# Tuning a minibinder against ribosomal silencing factor RsfS

A tryptophan on a β-strand is the landmark of this site on RsfS, a ribosomal silencing factor from Alphaproteobacteria. The surface also takes in acidic side chains, loops with accessible backbone, and a hydrophobic helical patch.

Target sequence: MSYEIPNQHKDPAVQAIVNSLEDNKAENVTVIPLKGKAEFAEFMVVASGRSNKHVDSVSEKVYRDLKSQKHFVHKPEGKPLCDWTVIDAGHVLVHIFRNEVREVYDLEKLWSEDFTNINTAS

Starting binder, 79 residues: SLFGEAVAGLSEEELEEFIEEVGEEVFEALKNKTDSAEFFEEAIEILKDLAEEYGFNNKVFLETLVKAFEMYRAYRAAQ

Co-folded model of the target and the binder:
């Protein structure tokens, strides 16, 4: 590694996903490690698009970029509406939302806060 | 309401069984969704209702959602 850049990730698939999202102007790209929280994947990546069409195009580009780089990946789901798309890349699960929908479901809060401090054990 | 017992009163093992059972029920209700985004949306809505009824904290909510999605993903792969 020459110069460290923000959000550099050690996982090759995560790095490819983040690079593709940023290159295609996805907003608020966040990587959530799932170790100790879930077994279906090691990471979730959450990002926003400015419109349904932007979510659609970013989703397709991420899919194509991962395929061209030989990462395991399934076709994006969440079409045709594209308020929320999901890309299953095996050990990485990608969620791309239109901005308003992201705030409704708030996956970052759900996955990030549950394991750092259970403020009240119920 | 308080269906006889708060989730908070369960032992760790009883809580794991509860999570597995509720996760399976969510999966069964939604297993035929052909789209993972629809699955997540509807699972979260179901779990919000159950959390209000049974007093889930965020840990129980998350673990139940995780269980349901793991079953859904396996089911989809077998189709």
């Amino acid at each position: 590694m020459s110069y460290e850049i923000p959000n550099q990730h050690k996982d090759p698939a995560v790095q490819a996903i983040v690079n593709s999202l940023e290159d295609n102007k996805a907003e608020n790209v966040t990587v959530i490690p799932l170790k100790g929280k879930a077994e279906f994947a090691e990471f979730m990546v959450v990002a926003s698009g400015r419109s349904n069409k932007h979510v659609d195009s970013v989703s397709e580009k991420v899919y194509r970029d991962l395929k061209s780089q030989k990462h395991f990946v399934h076709k994006p789901e969440g079409k045709p509406l594209c308020d929320w798309t999901v890309i299953d890349a095996g050990h990485v699960l990608v969620h791309i939302f239109r901005n308003e929908v992201r705030e409704v479901y708030d996956l970052e809060k759900l996955w990030s806060e549950d394991f750092t401090n259970i403020n009240t054990a119920s | 309401s308080l269906f006889g017992e708060a989730v908070a009163g369960l032992s760790e093992e009883e809580l794991e069984e509860f999570i597995e059972e509720v996760g399976e029920e969510v999966f069964e209700a939604l297993k035929n969704k052909t789209d993972s985004a629809e699955f997540f949306e509807e699972a979260i809505e179901i779990l919000k209702d159950l959390a209000e009824e049974y007093g889930f904290n965020n840990k129980v909510f998350l673990e139940t959602l995780v269980k349901a999605f793991e079953m859904y993903r396996a089911y989809r792969a077998a189709q």

All structures and effects here are computed rather than measured, with each outcome resting on how a model rates the predicted interface.

Initially, binder helix 2 lies across that tryptophan, target Trp84, reaching from target Glu77 to Tyr105. Helix 3 covers target Leu110, Trp111 and the loop around target Phe40. Each round mutates the best design so far, called the template, and is compared with it.

## Round 1: positions 62, 63 and 70

With phenylalanine in place of Leu62, methionine in place of Glu63 and glutamine in place of Glu70, the binder is predicted to bind worse. Phe62 keeps target Trp111 and Phe115 but trades Leu110 for Ile32 and Leu34. Met63 finds no steady partner, and Gln70 loses the hydrogen bond to the backbone of target Glu39. The whole binder shifts, perhaps to accommodate the larger ring. The starting design remains the template.

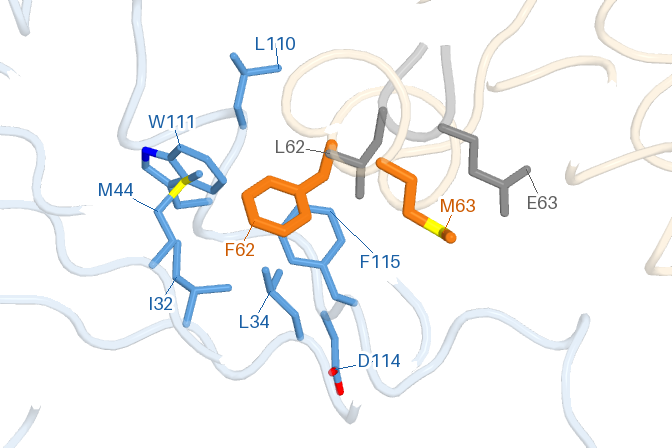
Phenylalanine in place of Leu62 and methionine in place of Glu63, with old side chains gray, new ones orange, and target residues including Leu110, Trp111 and Phe115 blue. The close-ups each come from a single predicted structure, whose polar contacts are dashed; the text counts only contacts that most of the models share.

## Round 2: positions 44, 62 and 63

Tyrosine in place of Ile44, isoleucine in place of Leu62 and leucine in place of Glu63 are together predicted to be harmful. Tyr44 simply retains the contact with target Tyr105, and Leu63 only grazes target Lys37. Ile62 holds target Leu110 and Trp111 but loses Phe115, suggesting that leucine's shape spans this patch better.

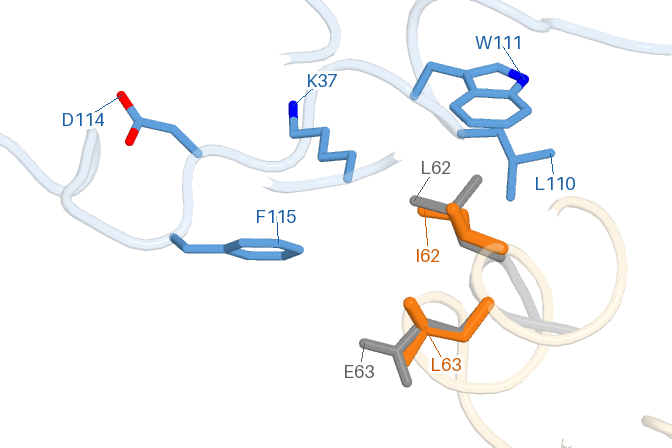
Isoleucine in place of Leu62 and leucine in place of Glu63, with target Lys37, Leu110, Trp111 and Phe115.

## Round 3: positions 58 and 59

Histidine in place of Asn58, with valine in place of Lys59, is expected to give a weaker binder. Neither original residue has a steady target contact, and the variant cannot be placed reliably, so contacts offer no explanation. Valine's low helix propensity may play a part.

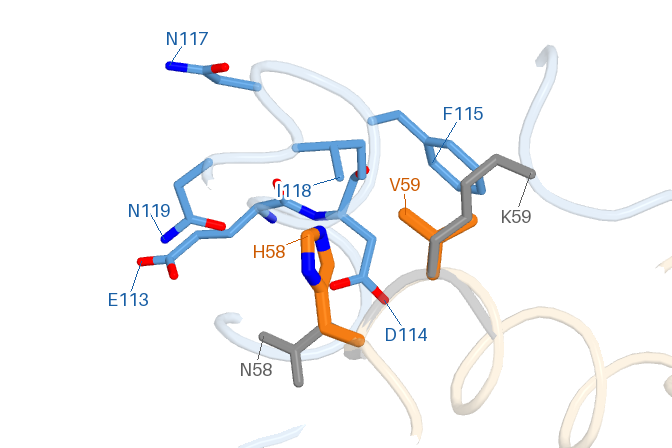
Histidine in place of Asn58 and valine in place of Lys59, overlaid on the template's pose near target Glu113, Phe115 and Asn119.

## Round 4: positions 8, 40 and 41

Proline in place of Ala8, leucine in place of binder Phe40 and aspartate in place of Glu41 are predicted to destabilize the complex greatly. In the template, Ala8 makes no steady contact, binder Phe40 rests against target Trp84, Leu93 and His95, and Glu41 hydrogen-bonds to target Tyr105. The new pose is uncertain, but shrinking two adjacent interface residues could leave both short of their partners.

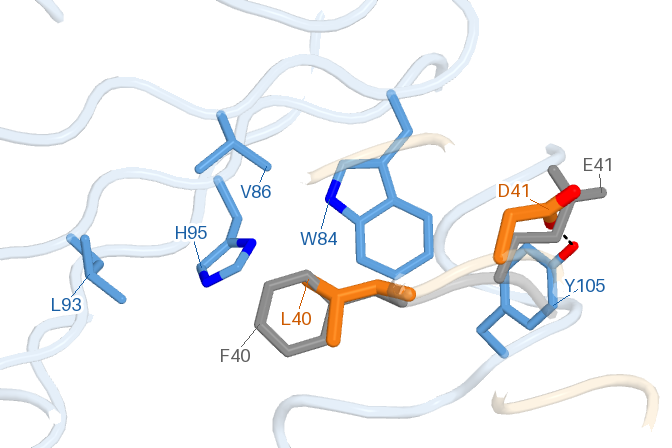
Leucine in place of binder Phe40 and aspartate in place of Glu41, with target Trp84, Leu93, His95 and Tyr105.

## Round 5: positions 35 and 36

The variant with leucine in place of Asp35 and glycine in place of Ser36 is predicted to bind much more weakly. Asp35 normally hydrogen-bonds to the backbone of target Gly78, and Ser36 to target Glu77. Neither new residue has a side chain that can do this, and glycine may loosen the start of helix 2. No dependable pose is available to check that reading.

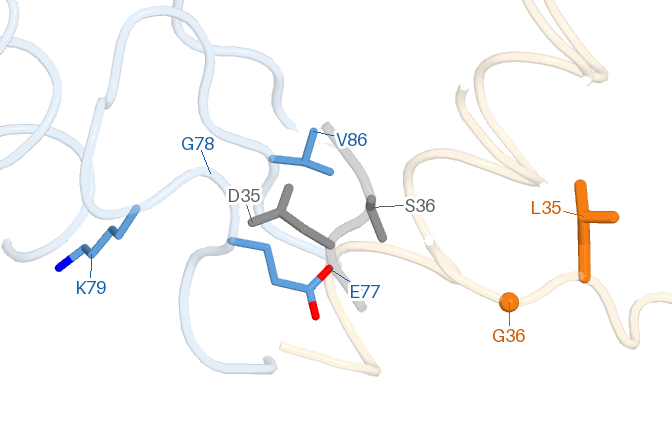
Leucine in place of Asp35 and glycine in place of Ser36, overlaid on the template's pose beside target Glu77, Gly78 and Val86.

## Round 6: positions 58, 62 and 73

Combining tyrosine in place of Asn58, tyrosine in place of Leu62 and isoleucine in place of Arg73 is predicted to be very harmful. The template's Arg73 forms a salt bridge with target Asp88 and hydrogen bonds to the backbone of target Phe40 and Gly90. Isoleucine can supply none of these, making it a likely culprit, though the pose is unresolved and either tyrosine could contribute.

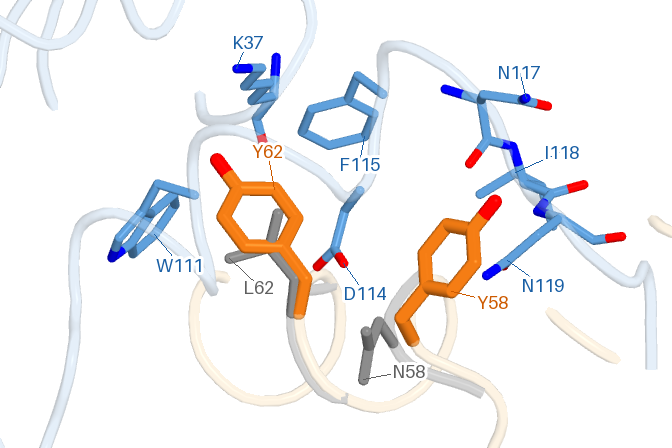
Tyrosines in place of Leu62 and Asn58, superimposed on the template's pose near target Trp111, Phe115 and Asn119.

## Round 7: positions 41 and 58

A weaker binder is expected from methionine in place of Glu41 and threonine in place of Asn58. Methionine lacks the carboxylate that bonds to target Tyr105, while Asn58 has no steady contact to lose. The missing bond is a plausible cause, but the model does not settle on a pose.

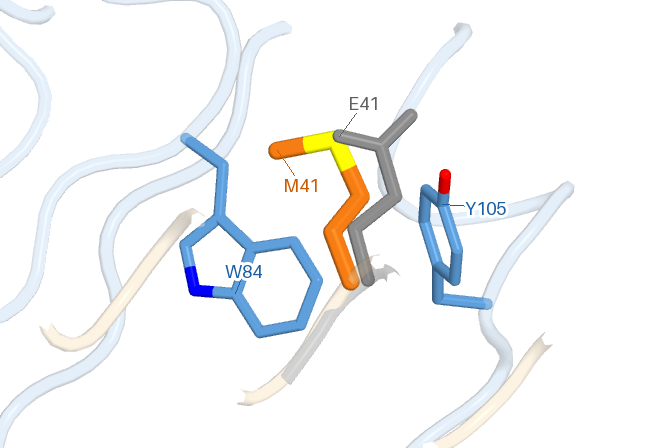
Methionine in place of Glu41, with target Trp84 and Tyr105.

## Round 8: positions 35 and 59

With glutamine in place of both Asp35 and Lys59, the design is predicted to bind far worse. Its placement is unreliable, but of the two original residues only Asp35 engages the target, at Glu77 and Gly78. Together with round 5, this hints that a short carboxylate suits that loop.

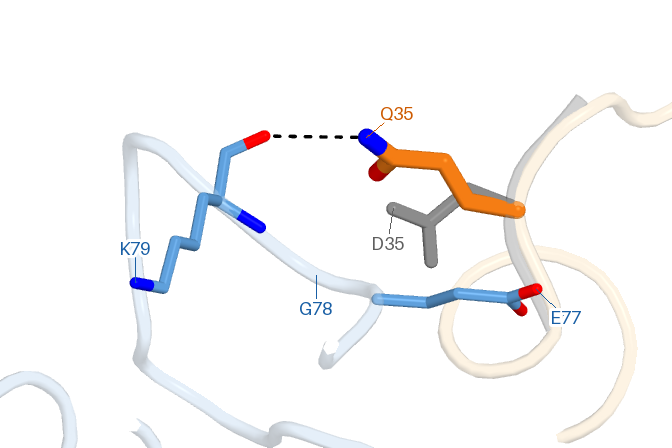
Glutamine in place of Asp35, with target Glu77, Gly78 and Lys79.

## Round 9: positions 44 and 57

Methionine in place of Ile44 and tyrosine in place of Asn57 are predicted to destabilize the complex severely. In the template, Ile44 leans on target Tyr105, and Asn57 sits in a loop without a steady partner. With no trustworthy pose for the variant, the size of the loss goes unexplained. The template is still the starting design.

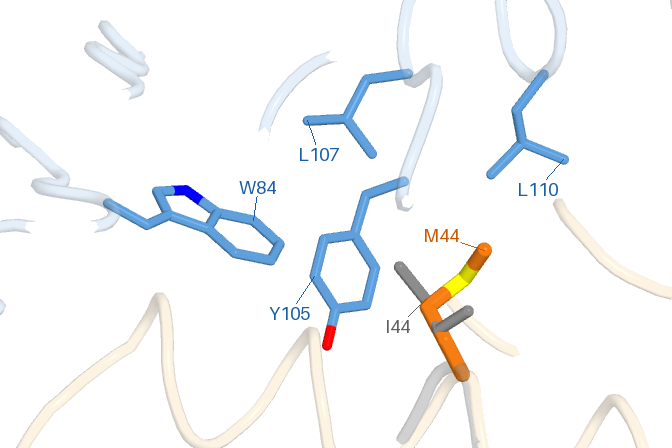
Methionine in place of Ile44, overlaid on the template's pose with target Trp84, Tyr105, Leu107 and Leu110.

## Round 10: positions 36 and 41

Isoleucine in place of Ser36 and lysine in place of Glu41 yield a design predicted to bind much more tightly. Ile36 gives up serine's side-chain hydrogen bond to target Glu77 but keeps the backbone one, and now nestles against Glu77 as well as Val86. Lys41 stops hydrogen-bonding to target Tyr105, instead lying against both Tyr105 and Trp84 and forming a salt bridge with target Asp83.

Lysine plausibly fits because it offers a hydrocarbon stem to the rings and a positive tip to an acidic neighbourhood. The two contributions cannot be separated, and both mutations enter the template.

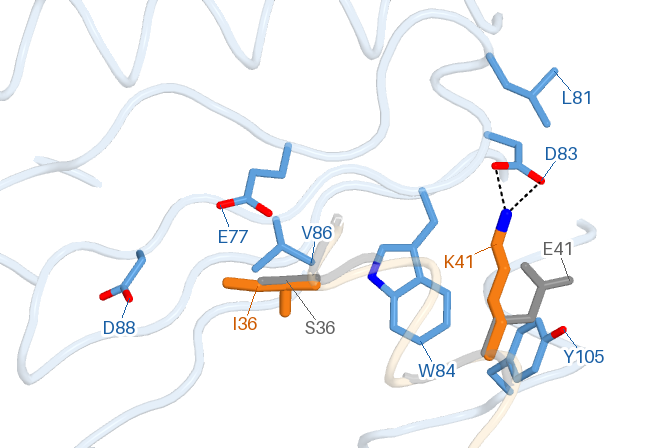
Isoleucine in place of Ser36 and lysine in place of Glu41, with target Glu77, Asp83, Trp84, Val86 and Tyr105.

## Round 11: positions 37 and 66

Proline in place of Ala37 and aspartate in place of Val66 are predicted to stabilize the complex. Where alanine touches only target Trp84, Pro37 adds Glu77, Gly78, Thr85 and Val86. It sits in the first turn of helix 2, where proline is usually well tolerated.

Asp66 gives up valine's contact with target Trp111 and hydrogen-bonds to the backbone of target Glu39 and Phe40, while binder Glu70 loses its bond to that loop. Exposed backbone NH groups are natural partners for a carboxylate. Either mutation could drive the gain, and both are carried forward.

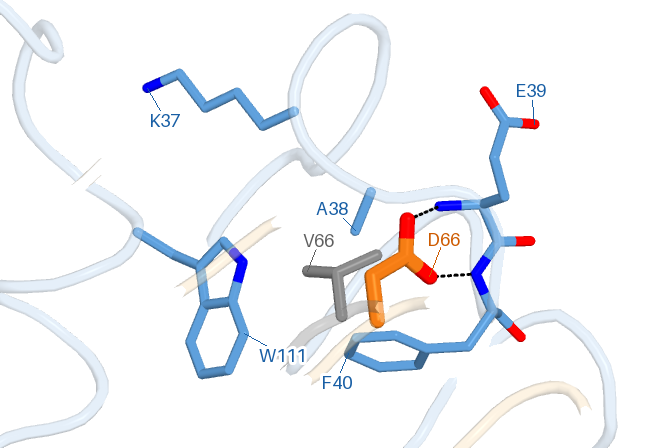
Aspartate in place of Val66, with target Ala38, Glu39, Phe40 and Trp111.

## Round 12: positions 41, 48 and 76

Leucine in place of Lys41, with histidine in place of both Lys48 and Arg76, is expected to make a far weaker binder. In the template, Lys41 pairs with target Asp83 and Arg76 with target Glu77, while Lys48 merely brushes target Val104. Removing positive charge opposite an acidic surface is a reasonable explanation, although the resulting pose is uncertain.

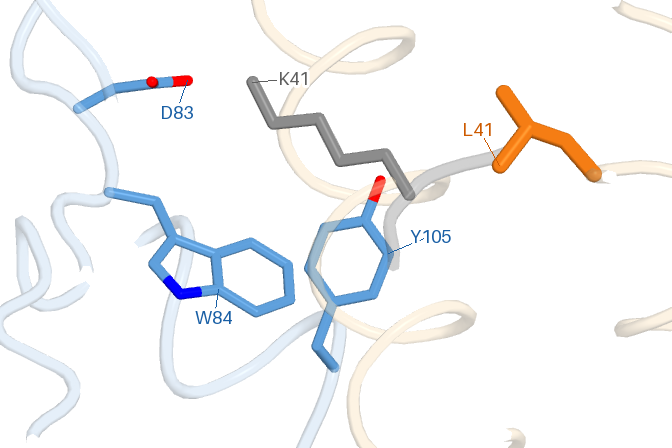
Leucine in place of Lys41, superimposed on the template's pose with target Asp83, Trp84 and Tyr105.

## Round 13: positions 44 and 66

Arginine in place of Ile44 and glutamate in place of Asp66 are predicted to be very harmful. Arg44 stays on target Tyr105 and adds a hydrogen bond to the backbone of Val104. Glu66 bonds to target Trp111 instead of the Glu39 and Phe40 backbone, and binder Phe40 loses target Leu93. The charge at 66 is unchanged, so side-chain length may matter there.

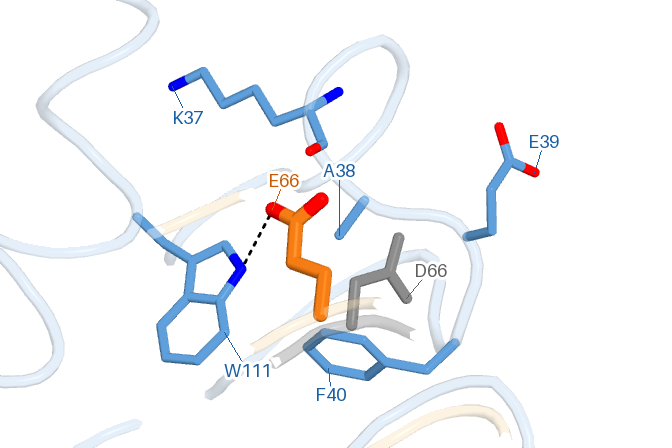
Glutamate in place of Asp66, with target Ala38, Glu39, Phe40 and Trp111.

## Round 14: positions 58 and 66

Given methionine in place of Asn58 and histidine in place of Asp66, the binder is predicted to bind much worse. Met58 turns a glancing contact into packing against target Leu110 and Phe115. His66 hydrogen-bonds to target Trp111 and the Lys37 backbone. As in round 13, however, aspartate's bonds to the loop vanish and binder Phe40 leaves target Leu93. The new contacts apparently do not compensate.

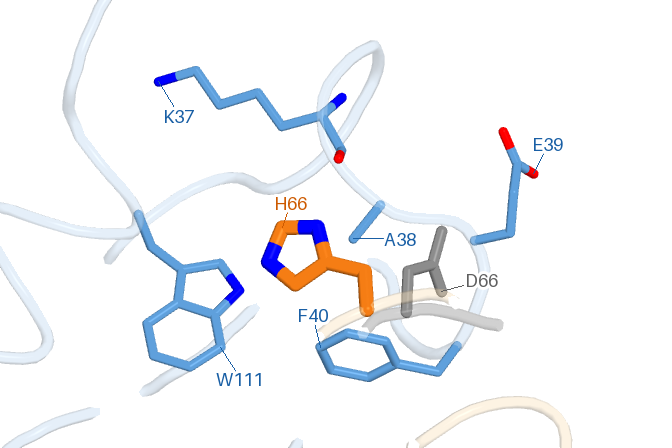
Histidine in place of Asp66, with target Lys37, Glu39, Phe40 and Trp111.

## Round 15: positions 37 and 76

A much weaker binder is expected with isoleucine in place of Pro37 and tyrosine in place of Arg76. Ile37 keeps target Trp84, Thr85 and Val86 but loses Glu77 and Gly78, and Tyr76 forfeits the salt bridge to Glu77. Binder Asp35 also stops packing against Glu77, and Lys41 parts from target Asp83. Both mutations may be loosening the hold on the same target loop.

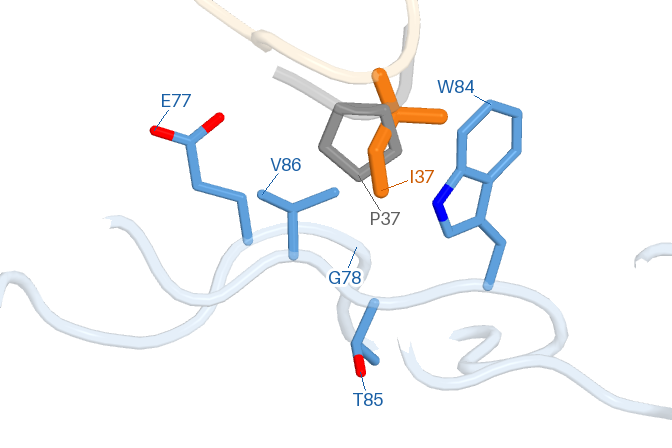
Isoleucine in place of Pro37, with target Glu77, Gly78, Trp84 and Val86.

## Round 16: positions 40, 58 and 69

Glutamate in place of binder Phe40, lysine in place of Asn58 and methionine in place of Phe69 are together predicted to be helpful. Glu40 remains against target Trp84 and His95 and gains a hydrogen bond to the histidine. Lys58 bonds to the backbone of target Lys109 and Leu110, probably helped by its long reach. Met69 keeps the contact with target Phe40.

Positions 40 and 69 both release target Leu93, which binder Arg73 now touches, and binder Glu45 gains a hydrogen bond to target Tyr105. These gains seem to outweigh the loss of the Lys41 salt bridge and some Pro37 packing. All three mutations join the template, with no way to single one out.

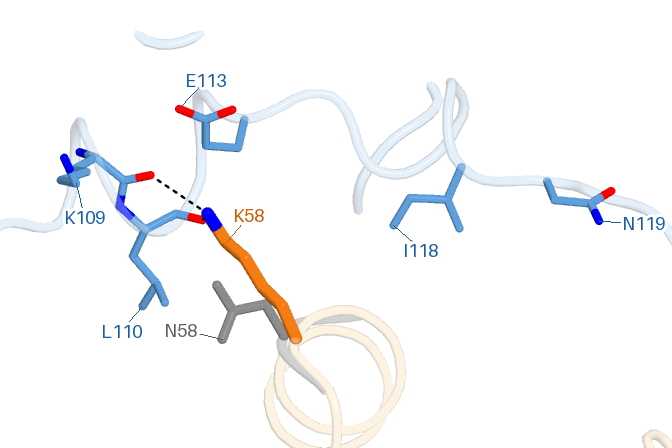
Lysine in place of Asn58, with target Lys109, Leu110 and Glu113.

## Round 17: positions 44 and 70

Methionine in place of Ile44 and glutamine in place of Glu70 are predicted to be harmless, leaving binding about the same. Met44 touches target Leu107 as well as Tyr105, and Gln70 touches target Glu39 as well as Phe40. The extra packing brings no evident benefit, so the template stands. This tolerance casts suspicion on the tyrosine in round 9, though that round has a different template.

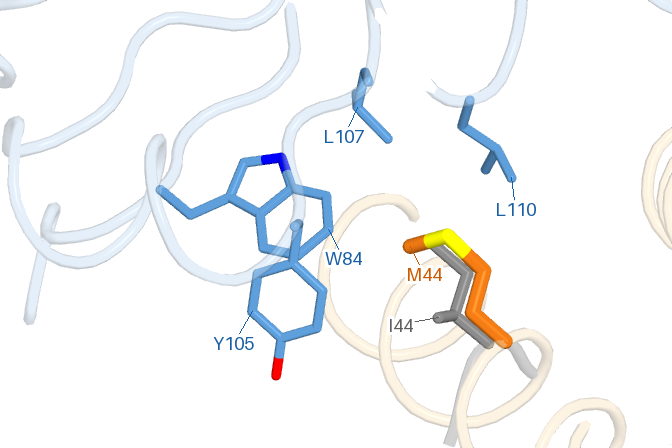
Methionine in place of Ile44, with target Trp84, Tyr105 and Leu107.

## Round 18: positions 6 and 29

With proline in place of Ala6 and glutamate in place of Ala29, the design is predicted to bind more weakly. Neither position has a steady target contact before or after. Elsewhere, binder Ile36 gains contact with target Asp88 and Lys58 pairs with target Glu113, so the contacts do not explain the decline.

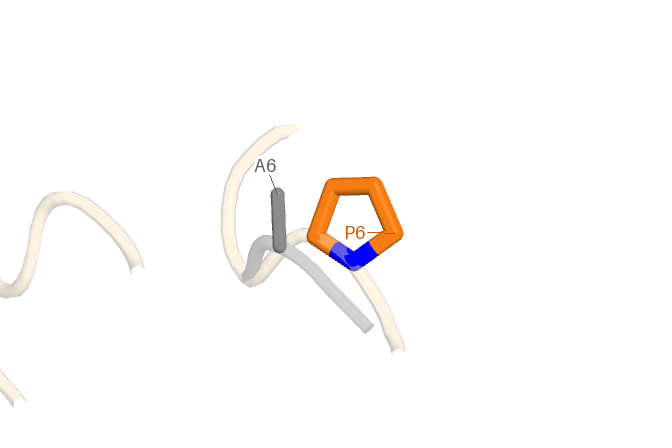
Proline in place of Ala6, with no target residue near enough to show.

## What this target wants

The best design comes from round 16 and includes the mutations of rounds 10 and 11. It is predicted to bind far better than the starting design, with a confidently modelled interface.

Final binder: SLFGEAVAGLSEEELEEFIEEVGEEVFEALKNKTDIPEFEKEAIEILKDLAEEYGFNKKVFLETLDKAMEMYRAYRAAQ

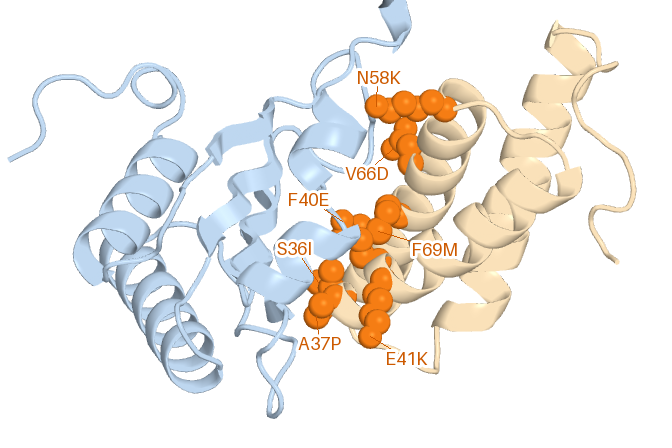
The final complex, with the target pale blue, the binder pale orange, and side chains that differ from the start as orange spheres.

Because mutations come in groups, individual preferences are inferences. Around binder helix 2, the predictions favor aspartate at 35 for the target's Gly78 backbone, then isoleucine and proline at 36 and 37 to cover target Glu77, Trp84 and Val86. Long side chains with charged tips suit the aromatic surface: binder Glu40 by target His95, Lys41 across Trp84 and Tyr105, and Glu45 by Tyr105. Position 44 accepts isoleucine or methionine.

On helix 3, they favor leucine at 62 against target Leu110, Trp111 and Phe115, flanked by hydrophobic binder residues at 61 and 65. Binder Lys58, Asp66 and Arg73 all hydrogen-bond to target backbone, while Arg73 and Arg76 pair with target Asp88 and Glu77.

The predictions argue against replacing binder Asp35 or Leu62, putting anything longer than aspartate at 66, or stripping positive charge from 41, 73 and 76. They favor side chains of the right length and charge for the target's backbone and acidic groups over those that simply add contacts.